The target is an F-box domain-containing protein.

Target sequence: MENTSSQKDEFCSVQRNEDSWFMKLPDEMLLEILSYLDVKSLCRMKQTSKILNGFLNHNDLLWKPHCLALCSVCQSEVNEDKEKGFTWKETLQRNYSKCVIKQQWLDGKFSKISSYSELPHYSMCPLSVTSWEEIMEAEFRRETRQ

Starting minibinder sequence: MKIIKLKKEDIDVIAEIAYEALDIKKKNPEKAEELIEELKKLFGGFSFYADVVIKYIKSGDKEKLKKFLEFLKKL

Predicted structure:
Amino acid sequence: MENTSSQKDEFCSVQRNEDSWFMKLPDEMLLEILSYLDVKSLCRMKQTSKILNGFLNHNDLLWKPHCLALCSVCQSEVNEDKEKGFTWKETLQRNYSKCVIKQQWLDGKFSKISSYSELPHYSMCPLSVTSWEEIMEAEFRRETRQ
Amino acid sequence: MKIIKLKKEDIDVIAEIAYEALDIKKKNPEKAEELIEELKKLFGGFSFYADVVIKYIKSGDKEKLKKFLEFLKKL
Repeated sequence: MENTSSQKDEFCSVQRNEDSWFMKLPDEMLLEILSYLDVKSLCRMKQTSKILNGFLNHNDLLWKPHCLALCSVCQSEVNEDKEKGFTWKETLQRNYSKCVIKQQWLDGKFSKISSYSELPHYSMCPLSVTSWEEIMEAEFRRETRQ
Repeated sequence: MKIIKLKKEDIDVIAEIAYEALDIKKKNPEKAEELIEELKKLFGGFSFYADVVIKYIKSGDKEKLKKFLEFLKKL
């Protein structure tokens, strides 16, 4: 769960502020502008403005394309979370790092270690059974080609 | 959270138990389940690896089980 600078459970109480040019935009234009930003930019904007933080939390569908982008690597993890009823924002928060780590396994970043103790702790994230099968197959394909 | 280091010697024991469970599951399914429970204990905090091994035991896919255990030994 992301921690905000505002009080807990107040995302619905955020009001648009006439003092900010950014918040004077119609919601549809604001959503379109925000849809061009990457996840890191959205998170930074969220941390710098209580009003924007509330807007992003209230408009969960804005996070959906970023979750769907994870599906090229972590489709099973994203689908499982959505089936459990997590929001798009929650699904992204839970799986963003897992997707990065899984891609590192698939790319062979950990293939040349000489012992188990050399693995960084973050490499041992709880991926799905399907994801570990994909990682195993990628490792064996590399070995047979070498 | 309890953290257990998984060593190569542990994978050899896991492999022996996993192959026995696969070999006997049709003839003695109660014993196979006991062996599966023992495997879960051996994996400890590595439950996601245990889930893969158990999937292959239950499906009877010995070739994939062998490949996955070899993968774990590389780690």

Every structure here is computed, and every change in binding is a prediction rather than a measurement.

What happens if we make K55R/F68Y? The binder's Lys55, on helix 3, forms a salt bridge with target Glu133, and its Phe68, on helix 4, rests against target Met136. The mutant scores below the parent, our starting design, and has no reliable pose. Arginine keeps the charge and tyrosine the ring, so extra bulk or a hydroxyl beside methionine may be responsible, but we cannot separate the two edits.

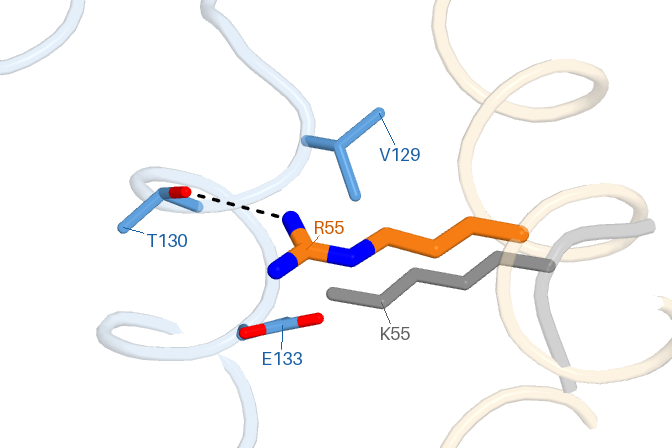
K55R near target Val129, Thr130 and Glu133, with the old side chain gray, the new one orange and target residues blue. Only one of the repeated predictions is pictured each time, with dashes for its possible hydrogen bonds; the text counts only contacts that most of the models share.

How about L6V, which shortens a loop leucine lying against target Tyr116? This edit is predicted to weaken binding. The mutant cannot be placed with confidence, though valine plausibly falls short of the ring that leucine reaches.

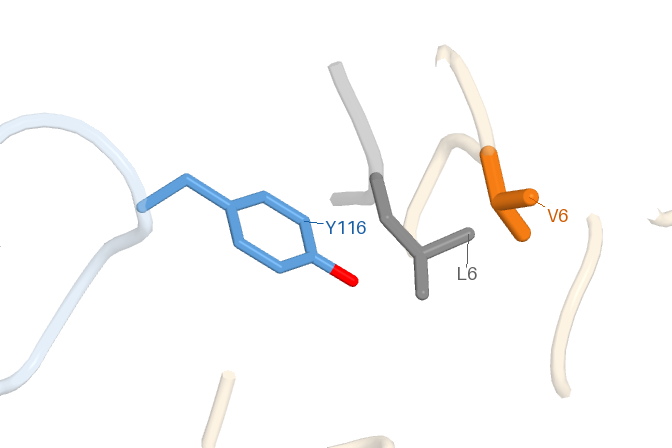
L6V beside target Tyr116.

What does F71L do? From helix 4, the binder's Phe71 touches target Trp105, Trp132, Ile135, Met136, Glu139 and Phe140. The edit is predicted to destabilize the complex severely, and no dependable pose emerges. Leucine is still hydrophobic, so this pocket probably needs the size and flat face of an aromatic ring.

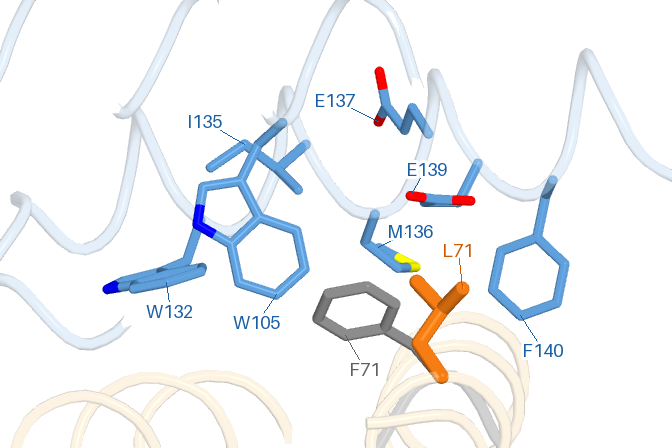
F71L laid onto the parent's pose, among target residues including Trp105, Trp132, Met136 and Phe140.

What would you expect from K67M/E70R, which replaces two helix 4 residues that both lean on target Phe140? The mutant scores above the parent and takes its place. Met67 now lies against target Met136 as well as Phe140, while Arg70 keeps the Phe140 contact and forms a salt bridge with target Glu143. Elsewhere, binder Lys64 pairs with target Glu137, and binder Lys74 stops packing against Glu143. Methionine seems suited to the hydrophobic patch and arginine to its acidic border, although neither edit can claim the gain alone.

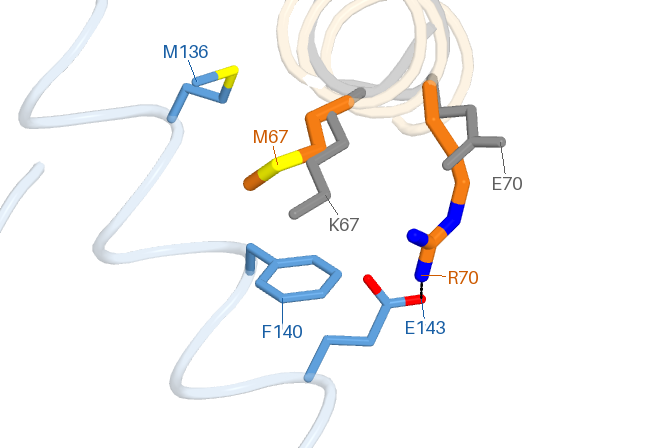
K67M/E70R with target Met136, Phe140 and Glu143.

In this new parent, Lys74 on helix 4 makes a salt bridge with target Glu139, so how does K74S fare? It is predicted to weaken binding greatly. There is no trustworthy structure to inspect, but a short, neutral serine presumably gives up the charge pairing and offers little in exchange.

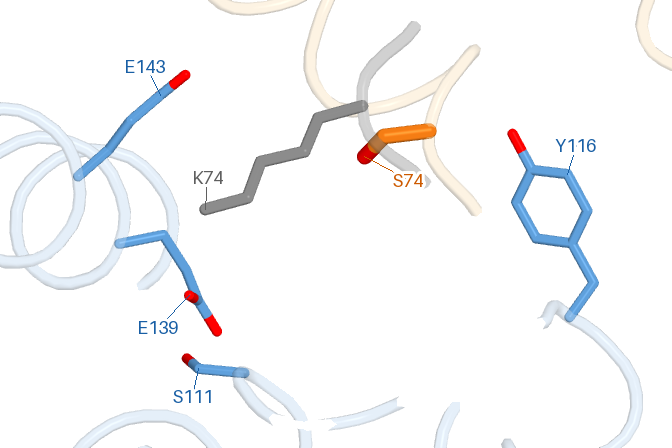
K74S with target Ser111, Tyr116, Glu139 and Glu143.

And Y56F? The binder's Tyr56, on helix 3, presses against target Glu133 and hydrogen-bonds to it. The mutant scores far below the parent, and its placement is uncertain. Only the hydroxyl is removed, which suggests that the hydrogen bond matters to the way this parent sits.

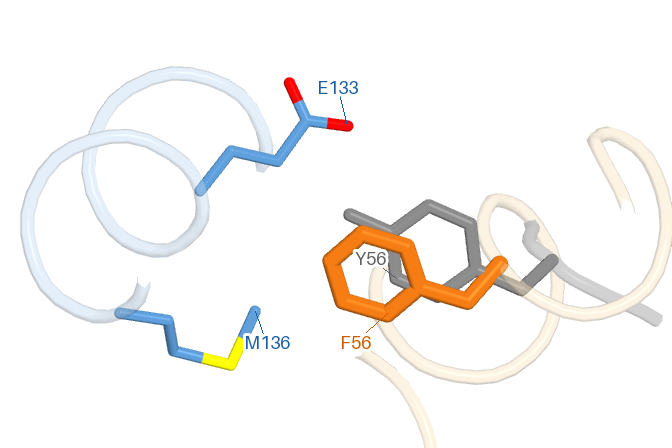
Y56F beside target Glu133 and Met136.

What follows from Y49F/F71L? In the parent, Tyr49 on helix 3 touches target Trp132, and Phe71 sits among target Trp105, Ile135, Met136 and Glu139. The pair is predicted to destabilize the complex sharply and yields no convincing pose. F71L does similar damage alone in the starting design, so losing that ring may be explanation enough, and the effect of Y49F stays unknown.

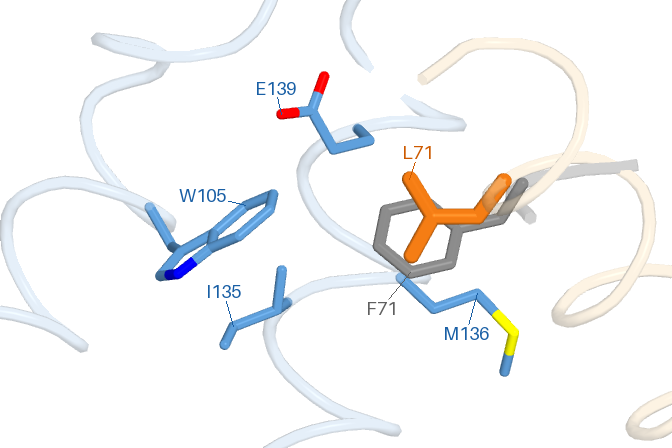
The F71L edit with target Trp105, Ile135, Met136 and Glu139.

Where does L6Q/L75D leave us? Both binder leucines lie in loops: Leu6 only grazes target Tyr116, while Leu75 contacts target Trp105 and Tyr116 and shares a backbone hydrogen bond with the latter. The mutant scores below the parent. Neither new residue keeps a lasting contact with the target. A charged aspartate is probably a poor partner for those aromatic rings, though the glutamine may share the blame.

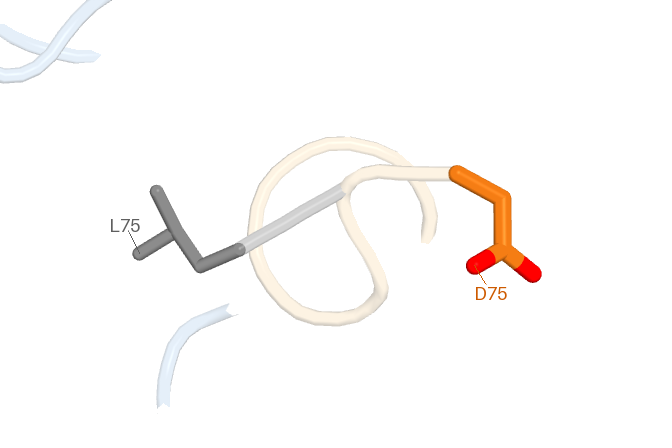
The L75D edit, with the parent laid onto the mutant's pose.

What about I3T/F68Q? The binder's Ile3, in a loop, meets target His121, and its Phe68 still covers target Met136. These edits are predicted to weaken binding substantially, leaving the bound geometry unresolved. Both swap a hydrophobic side chain for a smaller polar one, so lost nonpolar packing at either site is a likely cause.

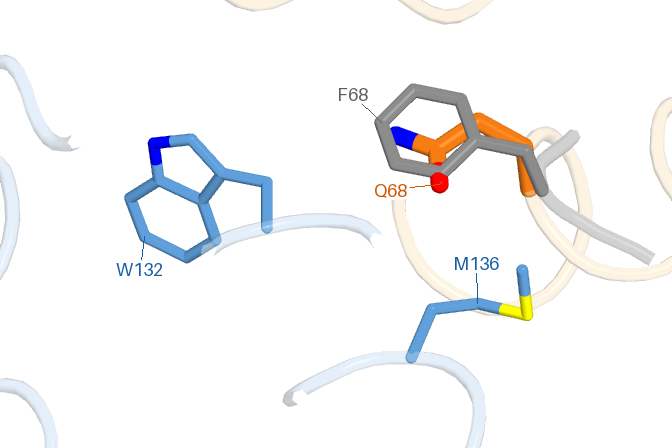
The F68Q edit near target Trp132 and Met136.

How does L75H turn out? It replaces the binder's terminal leucine, which touches target Trp105 and Tyr116 and bonds to the backbone of Tyr116. The edit is predicted to stabilize the complex, and this mutant becomes the parent. His75 keeps only the Trp105 contact, and binder Phe46 loses touch with target Met124. A histidine ring may pair well with tryptophan where aspartate would not, but the contacts do not really explain the gain.

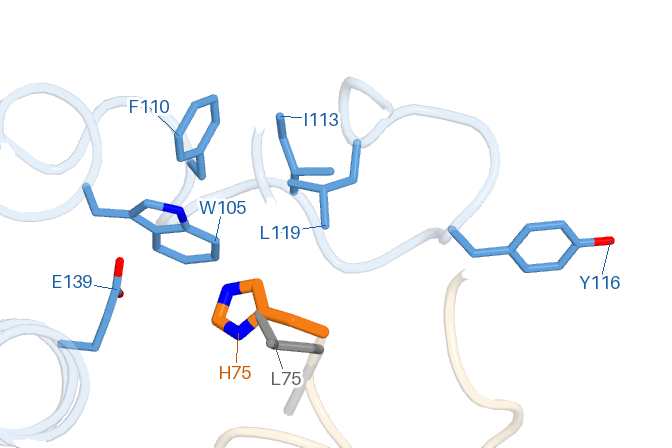
L75H among target residues including Trp105, Tyr116 and Leu119.

What does an added hydroxyl do in F48Y? The binder's Phe48, on helix 3, nestles against target Met124, Cys125, Pro126 and Trp132. This mutant scores below the parent. Tyr48 holds on to Pro126 but trades the others for target Leu127 and Ser128, while binder Ile3 parts from Met124. Perhaps the hydroxyl fits poorly in the hydrophobic niche and draws the ring out of it.

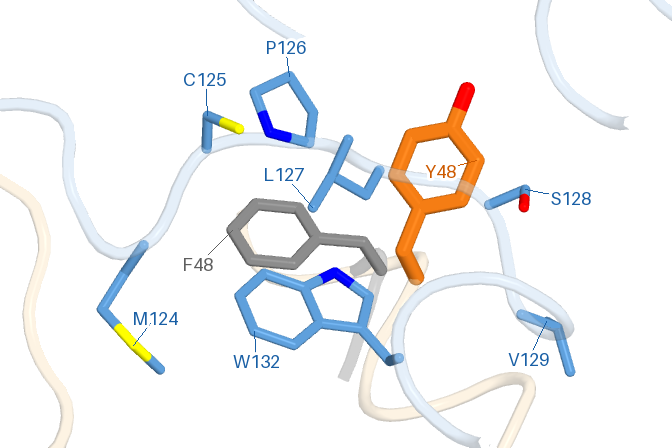
F48Y with target Met124 through Val129 and Trp132.

What is your guess for K74Y, now that the parent's Lys74 forms salt bridges with both Glu139 and Glu143 of the target? The edit is predicted to destabilize the complex markedly. No pose is firm enough to read, but tyrosine cannot replace the charge and apparently finds nothing to compensate in this setting.

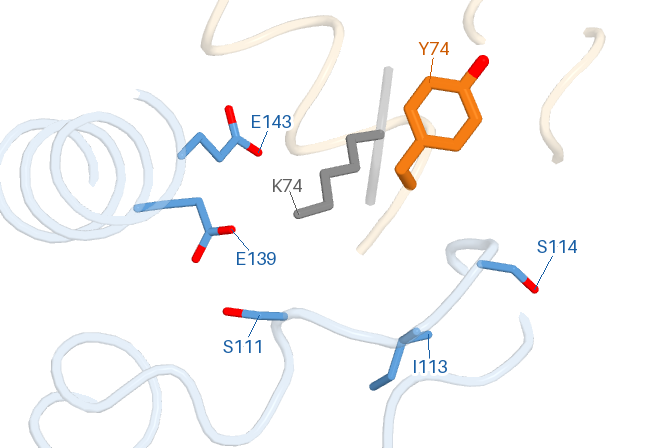
K74Y near target Ser111, Ile113, Ser114, Glu139 and Glu143.

What if the mutant is E63K/K74Y? The binder's Glu63, on helix 4, has no consistent target partner, whereas its Lys74 holds the two target glutamates. The result scores far below the parent, again without a credible pose. A positive charge added elsewhere on the helix seems unable to stand in for those particular salt bridges.

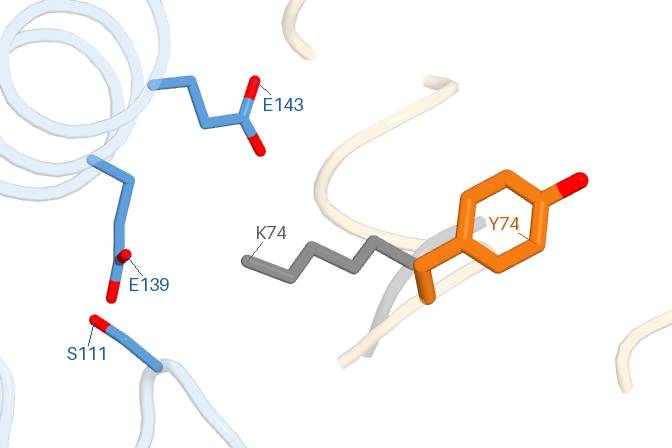
The K74Y edit with target Ser111, Glu139 and Glu143.

How does Y56F/S59K on helix 3 compare? In the parent, Tyr56 still hydrogen-bonds to target Glu133, and Ser59 makes no persistent contact across the interface. The combination is predicted to weaken binding drastically, and where the mutant sits is unclear. This resembles Y56F alone, so the lysine probably does not make up for the missing hydroxyl.

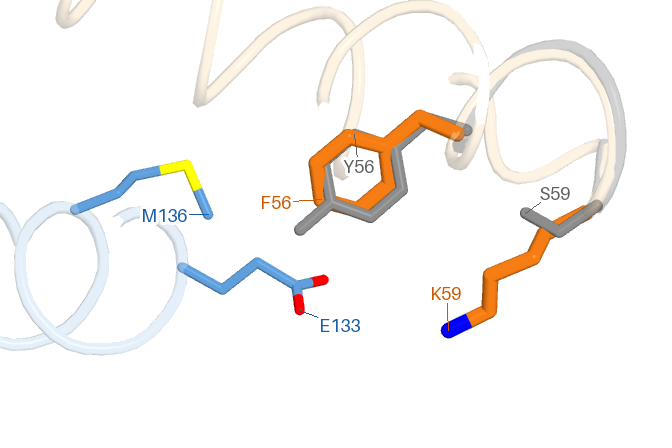
Y56F/S59K laid onto the parent's pose, near target Glu133 and Met136.

What comes of K74Y/H75L? It removes the binder lysine that pairs with target Glu139 and Glu143, and returns the histidine beside target Trp105 to leucine. The mutant scores far below the parent and gives no well-defined complex. The lost salt bridges could account for that, and undoing the favorable L75H may add to it.

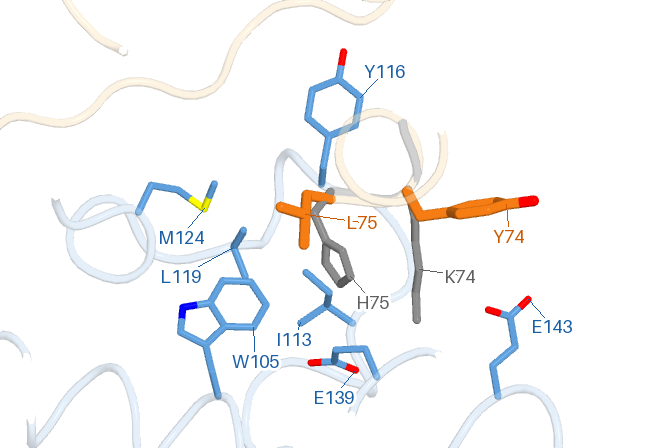
K74Y/H75L with target residues including Trp105, Tyr116, Glu139 and Glu143.

What would you expect from Y56F/K74Y? The parent's Tyr56 supplies the hydrogen bond to target Glu133, and its Lys74 the salt bridges to target Glu139 and Glu143. Together the edits are predicted to strengthen binding, although each alone scores far below its parent, and both are kept. The binder shifts on the target, so that Phe56 lies against target Glu133 and Met136, and Tyr74 against target Tyr116 and Ser117. Binder Tyr49 gains a hydrogen bond to the backbone of target Met124, and binder Val52 and Lys55 pick up target Trp132 and Val129, respectively. Binder Ile3 and Phe48 leave Met124, and Phe48 also leaves target Cys125. One reading is that losing either polar anchor spoils the old pose, while replacing both permits another with better packing.

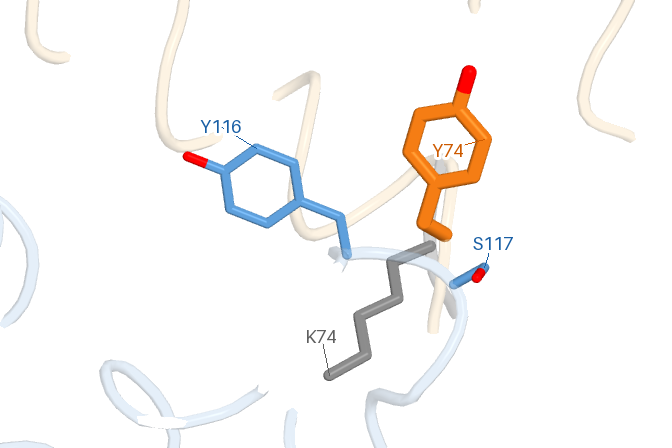
The K74Y edit beside target Tyr116 and Ser117, with the parent laid onto the mutant's pose.

That mutant is the best design overall. It carries Y56F/K67M/E70R/K74Y/L75H, scores far above the starting design and has a confidently predicted interface.

Final sequence: MKIIKLKKEDIDVIAEIAYEALDIKKKNPEKAEELIEELKKLFGGFSFYADVVIKFIKSGDKEKLKMFLRFLKYH

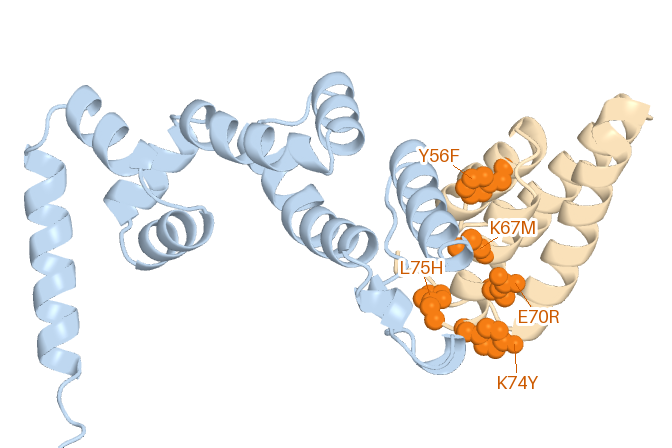
The whole final complex, with the target pale blue, the binder pale orange and side chains that differ from the start as orange spheres.

So what does this target want from a binder? The predictions favor a hydrophobic face on helices 3 and 4, covering target Trp105, Met124, Trp132, Met136 and Phe140. On the binder, the clearest preferences are an aromatic ring at 71 and phenylalanine over tyrosine at 48, while support for Met67 and Phe68 comes only from paired edits. Around that core, positive charge appears to suit the acidic rim, where binder Lys55, Lys64 and Arg70 meet target Glu133, Glu137 and Glu143, respectively. At the binder's end, histidine is preferred to leucine at 75.

Binder positions 56 and 74 are best chosen together: Tyr56 with Lys74 to engage the glutamates or, better still, Phe56 with Tyr74 in the shifted pose. The predictions disfavor making only half of that switch, putting serine at 74, shrinking Phe71 or Leu6, and, less certainly, placing more polar side chains at 68 or an acid at 75.